# Redesigning a minibinder for a fimbrial adhesion domain

The target is a fimbrial-type adhesion domain-containing protein from Gammaproteobacteria. Its binding site runs between two largely extended stretches of chain, lined by hydrophobic side chains and edged with polar ones.

Target sequence: MRKFNKLLIVFFAMLLNSWHVALAENTEIKAVITDDVGCEIRIPNSLQFTPMRTSDFQGAVTTHQIKPLKAQFICVDKTGNLTPKITLQGNTPYNESTIFLDGTPNSTGFMLRLSDGTPLSLSDFYDTSKAFKRGEQIALTPLTKENYHQTEETFLVGLVGPVDGEAIPGEFSASLTFNLIFQ

Starting binder, 70 residues: QSSSSSSSQTIKLYSYIANDDPEDFLMALAEQLARLKAEGSDAQFDDNDAYYDNEDAAAEILEELERLLQ

Structure prediction before any mutation:
Amino acid sequence: MRKFNKLLIVFFAMLLNSWHVALAENTEIKAVITDDVGCEIRIPNSLQFTPMRTSDFQGAVTTHQIKPLKAQFICVDKTGNLTPKITLQGNTPYNESTIFLDGTPNSTGFMLRLSDGTPLSLSDFYDTSKAFKRGEQIALTPLTKENYHQTEETFLVGLVGPVDGEAIPGEFSASLTFNLIFQ
Amino acid sequence: QSSSSSSSQTIKLYSYIANDDPEDFLMALAEQLARLKAEGSDAQFDDNDAYYDNEDAAAEILEELERLLQ
Repeated sequence: MRKFNKLLIVFFAMLLNSWHVALAENTEIKAVITDDVGCEIRIPNSLQFTPMRTSDFQGAVTTHQIKPLKAQFICVDKTGNLTPKITLQGNTPYNESTIFLDGTPNSTGFMLRLSDGTPLSLSDFYDTSKAFKRGEQIALTPLTKENYHQTEETFLVGLVGPVDGEAIPGEFSASLTFNLIFQ
Repeated sequence: QSSSSSSSQTIKLYSYIANDDPEDFLMALAEQLARLKAEGSDAQFDDNDAYYDNEDAAAEILEELERLLQ
């Protein structure tokens, strides 16, 4: 009797174990309405800025790119009297609660503002008095009986810097959590 | 008092910062342009709404590439 098949079975079992390391992360946002008196926010899973160079981050801190972020509100409450509020959670490593970045600080970060529909220059975008602070409640446009079931708000996301010294090359990110509250 | 519900959604923002080596920067621009093209600019829906921005993002990259190649 040849026992070679037992070695092959062990080899295949070791190969099968490696598949669980490559399991795709479930990063998809699921739009689930758990209560019939509120709304759900739907936003993109990710937003990629255009590559930049460390030398692009010179002088005083400012904005280097602005990208729109469209959020949809899907509601079950049809009163039209709700004012949606959000809080924004994420890491703010610079002692500046309006600039978000995960991991090791690189002198850059992300800033968010609500769009009012008017054009906004790179230099005018950088305004910590108008940017979303970590943990701050921000009131959005009130719902009406015509739009309560689905409305859209546009946020502006800015890539900002230099915050502290020279920018450091690499891949950087920030995970931002939007918490939606109705009152 | 109120039976308000809460909903939570997470987005991941990405940036790439190259050193000043022109070859590294050109490679980064080319790689992002290829990624945007592979995602398709006319897809009907996806879970990454960066697709909404793909044509604008691609145009920005092409302008930067043209500046670098002058």

The binder lays a strand, residues 10 to 17, along this groove, pairing with target backbone on both sides. Two helices and their connecting loop lie alongside. All structures and binding effects here are computed, not measured. Mutations are always in the binder, and each design is compared with the working design, initially the starting sequence.

## The strand and its flanking loops

The first design changes Ile11 to Trp in the strand, along with Ser4 to Gln, Asp47 to Tyr and Asn48 to Leu in loops. It ranks far lower. Like isoleucine, Trp11 touches target Ile43, Leu69 and Phe178, but it also reaches Leu112. The binder shifts, and its Glu60 loses a salt bridge to target Lys67. The large ring may overfill this pocket.

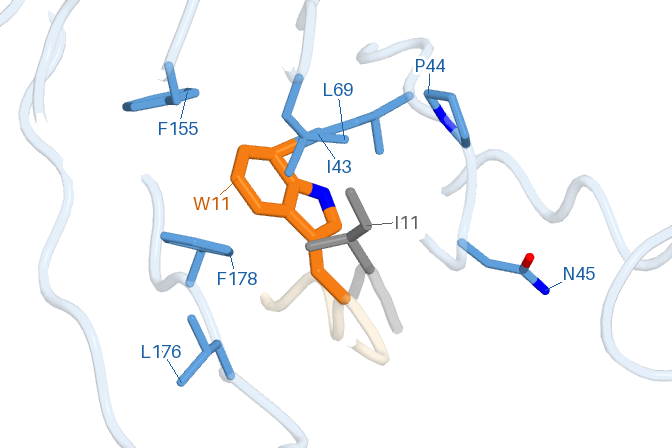
Ile11 to Trp near target Ile43, Leu69 and Phe178, with the old side chain gray, the new one orange and target residues blue. In every panel, a dashed line is a polar contact in that particular model; a bond that most other predictions lack is treated as absent in the text.

Ser3 to Val, Gln9 to Leu and Asp20 to Gly in loops, plus Arg35 to Val in the first helix, give a predicted loss. Leu9 keeps glutamine's contacts with target Ile41 and Ile43. The likelier cost lies just past the strand, where Gly20 gives up aspartate's hydrogen bonds to target Thr54 and Ser55.

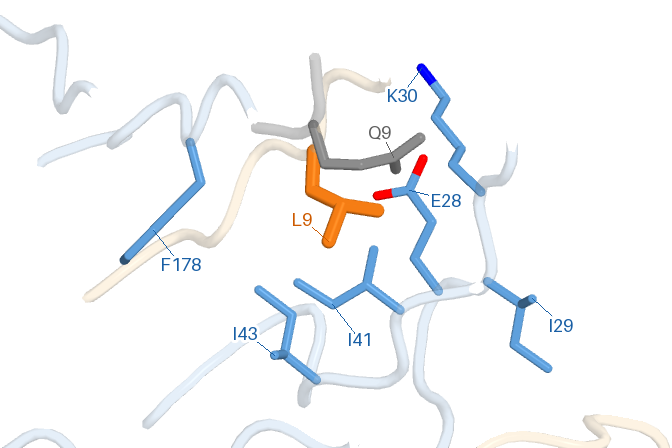
Gln9 to Leu near target Lys30, Ile41 and Ile43, with the old binder overlaid on the new pose.

Combining Ser4 to Asp, Gln9 to Pro, Ile11 to Leu and the loop mutation Tyr52 to Glu leaves the rank about the same. Pro9 preserves a backbone hydrogen bond with target Phe178, and Leu11 still meets Leu69 and Phe178. The binder moves and loses its salt bridge to target Lys67. The working design is still the starting sequence.

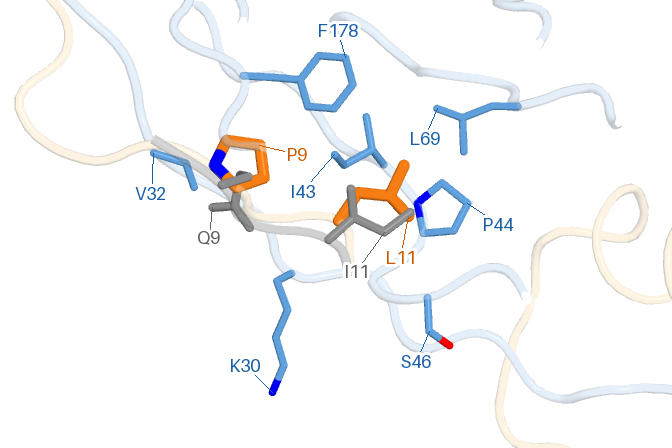
Ile11 to Leu and Gln9 to Pro near target Ile43, Leu69 and Phe178, with the old binder overlaid on the new pose.

## The strand and the neighboring helices

With Ile17 to Ala in the strand and Phe25 to Met, Leu29 to Lys and Glu64 to Asp in the helices, predicted affinity is lower. Ile17 nestles among target Thr54, Phe57, Thr108, Pro169 and Phe172, whereas alanine retains only the backbone bond to Gly170. Met25 and Lys29 keep their predecessors' partners, so the vacated pocket is the likeliest cause.

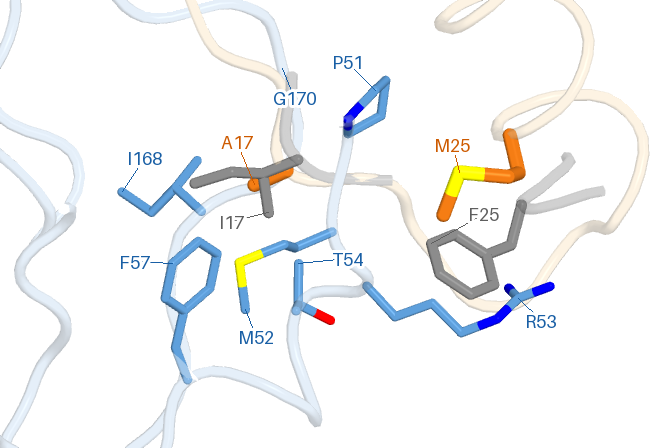
Ile17 to Ala and Phe25 to Met near target Pro51, Arg53, Thr54 and Phe57.

Next come Gln9 to Pro, Lys12 to Thr, Tyr16 to Asp and Phe25 to Tyr. This design ranks higher and becomes the working design. Pro9 adds nonpolar contact with target Phe178. In the strand, Thr12 trades contact with target Ser173 for a hydrogen bond to Ser175, while Asp16 bonds to the backbone of Glu171 despite their like charges. These polar bonds may suit the groove's rim, though no mutation is tested alone.

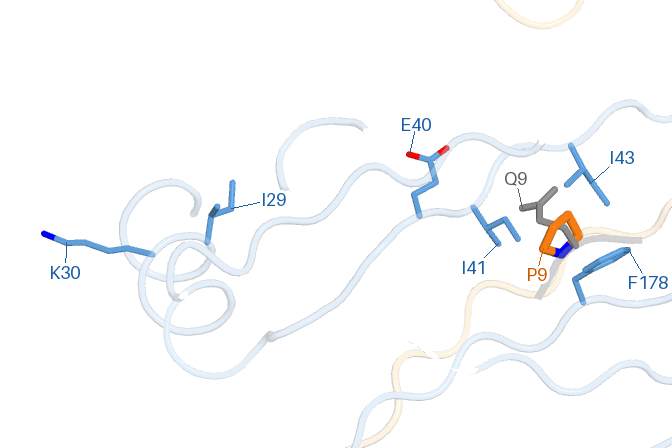
Gln9 to Pro near target Ile41, Ile43 and Phe178.

Ser5 to Leu, Ile11 to His, Asp20 to Tyr and, in the first helix, Gln32 to Tyr together bring a large predicted loss. The complex cannot be modelled reliably, so the new contacts are unknown. Plausibly, polar histidine suits the hydrophobic pocket poorly, or tyrosine cannot replace Asp20's bonds to target Thr54 and Ser55.

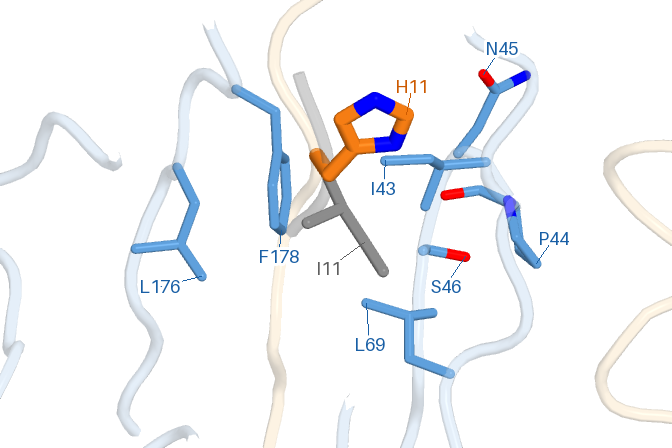
Ile11 to His near target Ile43, Leu69 and Phe178.

## Along the groove

Leu13 to Ile in mid-strand, with Ser8 to Asn and Asn19 to Thr in the flanking loops, is predicted to be harmless, but is not kept. Ile13 exchanges target Leu47 for Phe49 while still touching Phe110, Val157 and Leu176, so either isomer seems to fit. Asn8 drops serine's hydrogen bond to target Asn179, and Thr19 stays against Pro169.

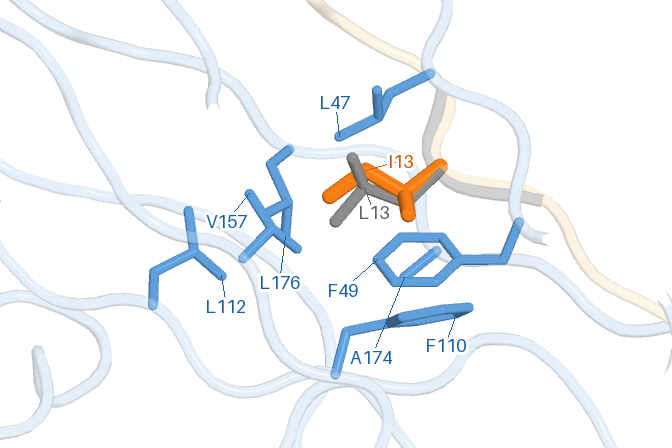
Leu13 to Ile among target Leu47, Phe49, Phe110, Val157 and Leu176.

Pairing Ile11 to Leu with Glu60 to Asp in the second helix yields a predicted gain, and both carry forward. Leu11 keeps target Ser46, Leu69 and Phe178 but leaves Ile43, Pro44 and Asn45. The shorter Asp60 holds the salt bridge to target Lys67 without the bond to Thr50. Binder Tyr25 gains a hydrogen bond to the backbone of target Pro51, but the contacts do not clearly explain the improvement.

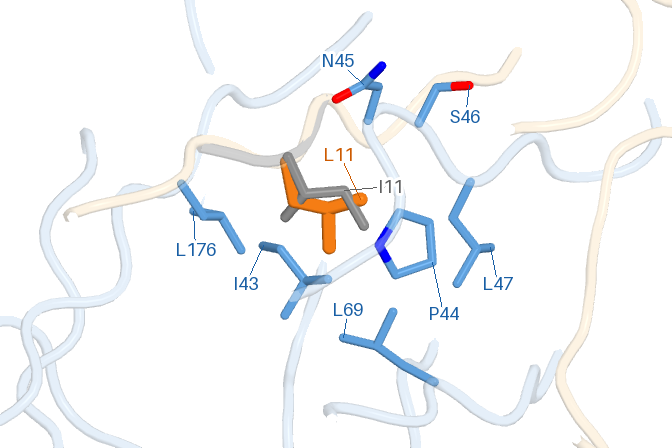
Ile11 to Leu near target Ile43, Ser46 and Leu69.

After Thr12 to Tyr and the first-helix mutation Ala28 to Phe, the design ranks far lower. Tyr12 retains the backbone pairing and adds contact with target Ser46 and Ser173, while Phe28 presses against Pro51, which alanine only grazes. Elsewhere, the binder loses contacts with target Pro68 and Pro169. The rings may disturb how it sits, so added contact need not mean a better fit.

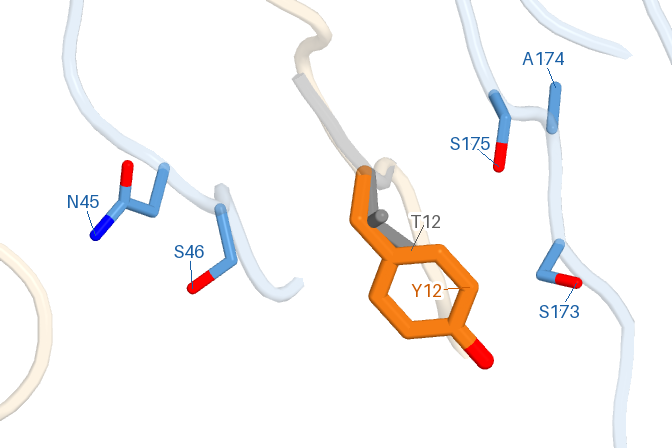
Thr12 to Tyr near target Ser46, Ser173 and Ser175.

Predicted affinity is higher with Leu13 to Ile, Tyr14 to Leu and Gln32 to Thr, which all join the working design. Ile13 again reaches target Phe49. Leu14 gives up tyrosine's contacts with target Glu171 but bonds through its backbone to Gln48, where Thr32 replaces a hydrogen bond with close packing. Since Ile13 appears earlier in a neutral design, the smaller side chains around target Gln48 may matter more.

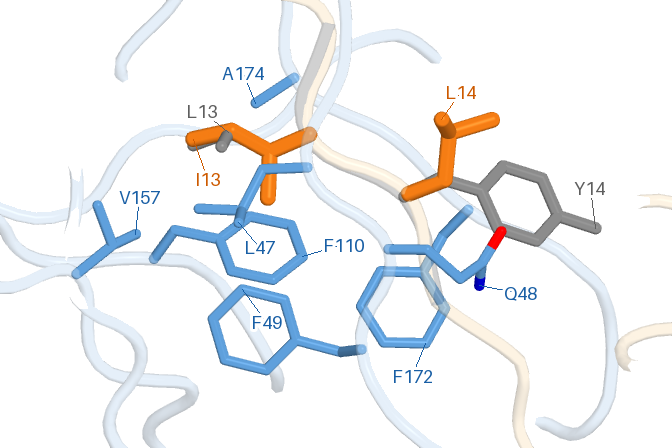
Leu13 to Ile and Tyr14 to Leu near target Gln48, Phe49 and Phe110.

## The strand, connecting loop and second helix

Ser15 to Gly, Asp49 to Leu, Ala50 to Ser and Ile61 to Val are together predicted to be helpful, and all are kept. Gly15 loses side-chain contacts with target Phe110 and Phe172 but preserves the strand pairing. In the loop, Leu49 rests against target Lys70 and Glu152, where aspartate has no lasting contact, and Ser50 bonds to Lys70 through its backbone. Val61, in the helix, meets target Thr50 instead of Pro51. The closer loop contact may account for the gain.

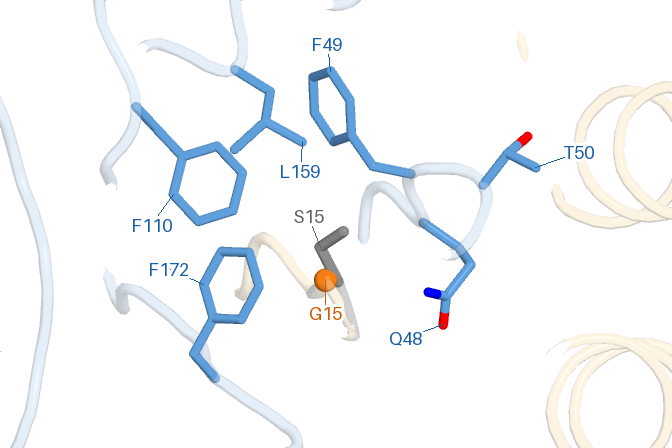
Ser15 to Gly near target Phe49, Phe110 and Phe172.

A design with Ser8 to Ala, Ile13 to Ala and Asp60 to Ile has much lower predicted affinity. Ala13 still touches target Phe110 but no longer reaches Phe49, Val157 or Leu176, probably leaving a cavity. Ile60 cannot form the salt bridge to target Lys67, Ala8 cannot reproduce serine's bond to Asn179, and the binder shifts. Other designs lose each of those polar links without penalty, which points toward position 13.

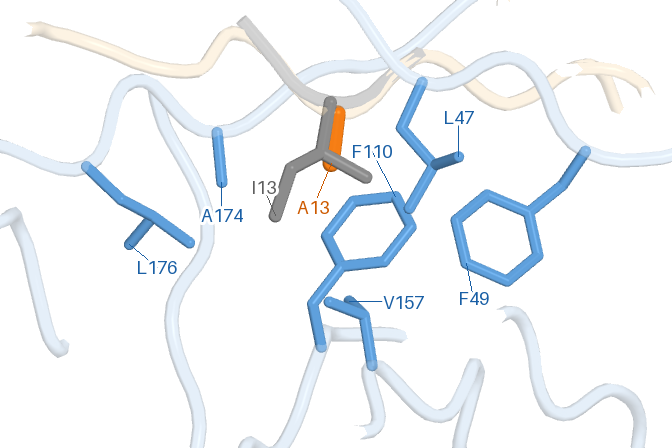
Ile13 to Ala among target Phe49, Phe110, Val157 and Leu176.

Ser8 to Asn with Asp47 to Asn leaves predicted affinity essentially unchanged, and neither is adopted. This time Asn8 preserves the hydrogen bond to target Asn179, while loop position 47 stays clear of the target with either side chain.

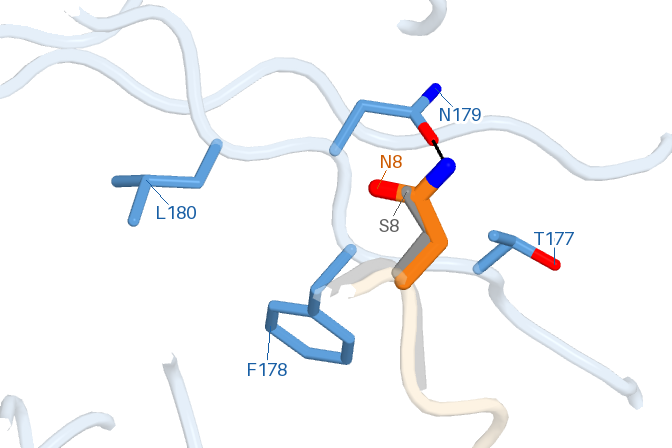
Ser8 to Asn beside target Thr177 and Asn179.

The strand mutations Ile13 to Arg, Asp16 to Gln and Ile17 to Val are predicted to be very harmful as a set. No dependable binding arrangement emerges. Burying arginine's charge among target Phe49, Phe110 and Leu176 is the likeliest problem, although the shorter Val17 might also underfill its pocket.

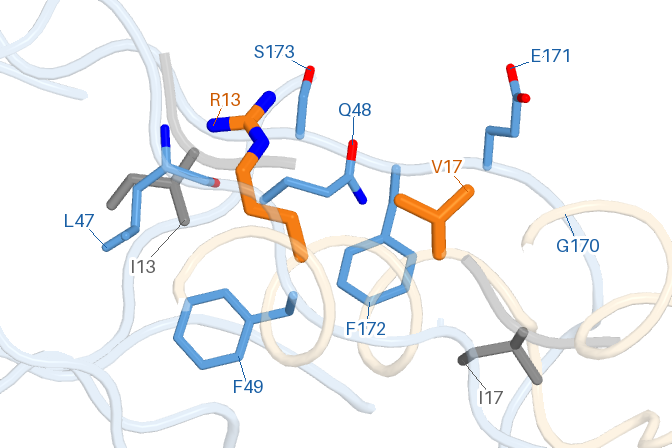
Ile17 to Val and Ile13 to Arg near target Phe49, Gly170 and Phe172, with the variant overlaid on the earlier design's pose.

Asn19 to Thr with Leu62 to Arg in the second helix ranks far lower. Thr19 keeps its contact with target Pro169, as it does in an earlier neutral design. Neither residue at 62 engages the target, yet the binder moves and its Asp42 loses hydrogen bonds to target Asn45. Arginine may disrupt the binder's own fold.

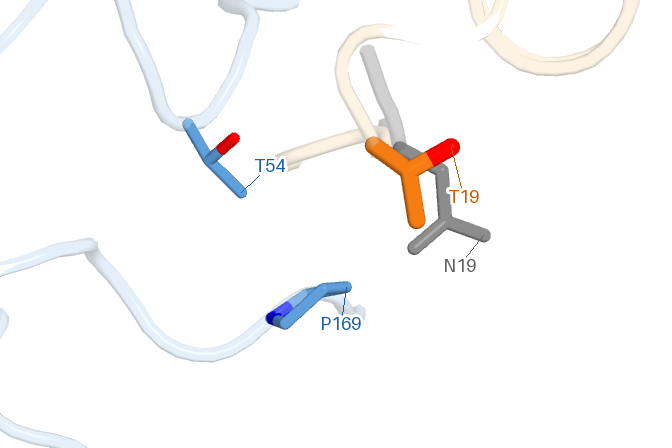
Asn19 to Thr near target Thr54 and Pro169.

## The whole interface

The best design is the working design established by Ser15 to Gly and its companion mutations. It ranks far higher than the start, and its interface is predicted with confidence.

Final binder: QSSSSSSSPTLTILGDIANDDPEDYLMALAETLARLKAEGSDAQFDDNLSYYDNEDAAADVLEELERLLQ

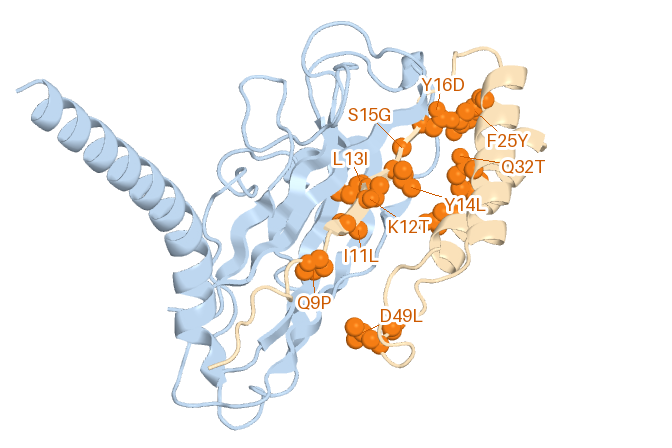
The final complex, with the target pale blue, the binder pale orange and side chains that differ from the start as orange spheres.

The predictions favor a strand paired along both sides of the groove and anchored by aliphatic side chains. These are leucine at binder position 11 against target Leu69 and Phe178, isoleucine or leucine at 13 against Phe110 and Leu176, and isoleucine at 17 against Phe57 and Phe172. Around them, the favored design has proline at 9, threonine at 12, leucine at 14 and glycine at 15. Binder Asp20 bonds to target Thr54 and Ser55, Tyr25 and Thr32 cover Pro51, Leu49 lies against Lys70, and Asp60 pairs with Lys67.

The predictions disfavor designs with tryptophan or histidine at 11, alanine or arginine at 13, alanine at 17, aromatic rings at both 12 and 28, loss of Asp20, or arginine at 62. Because these mutations all occur in combinations, each individual preference remains an inference.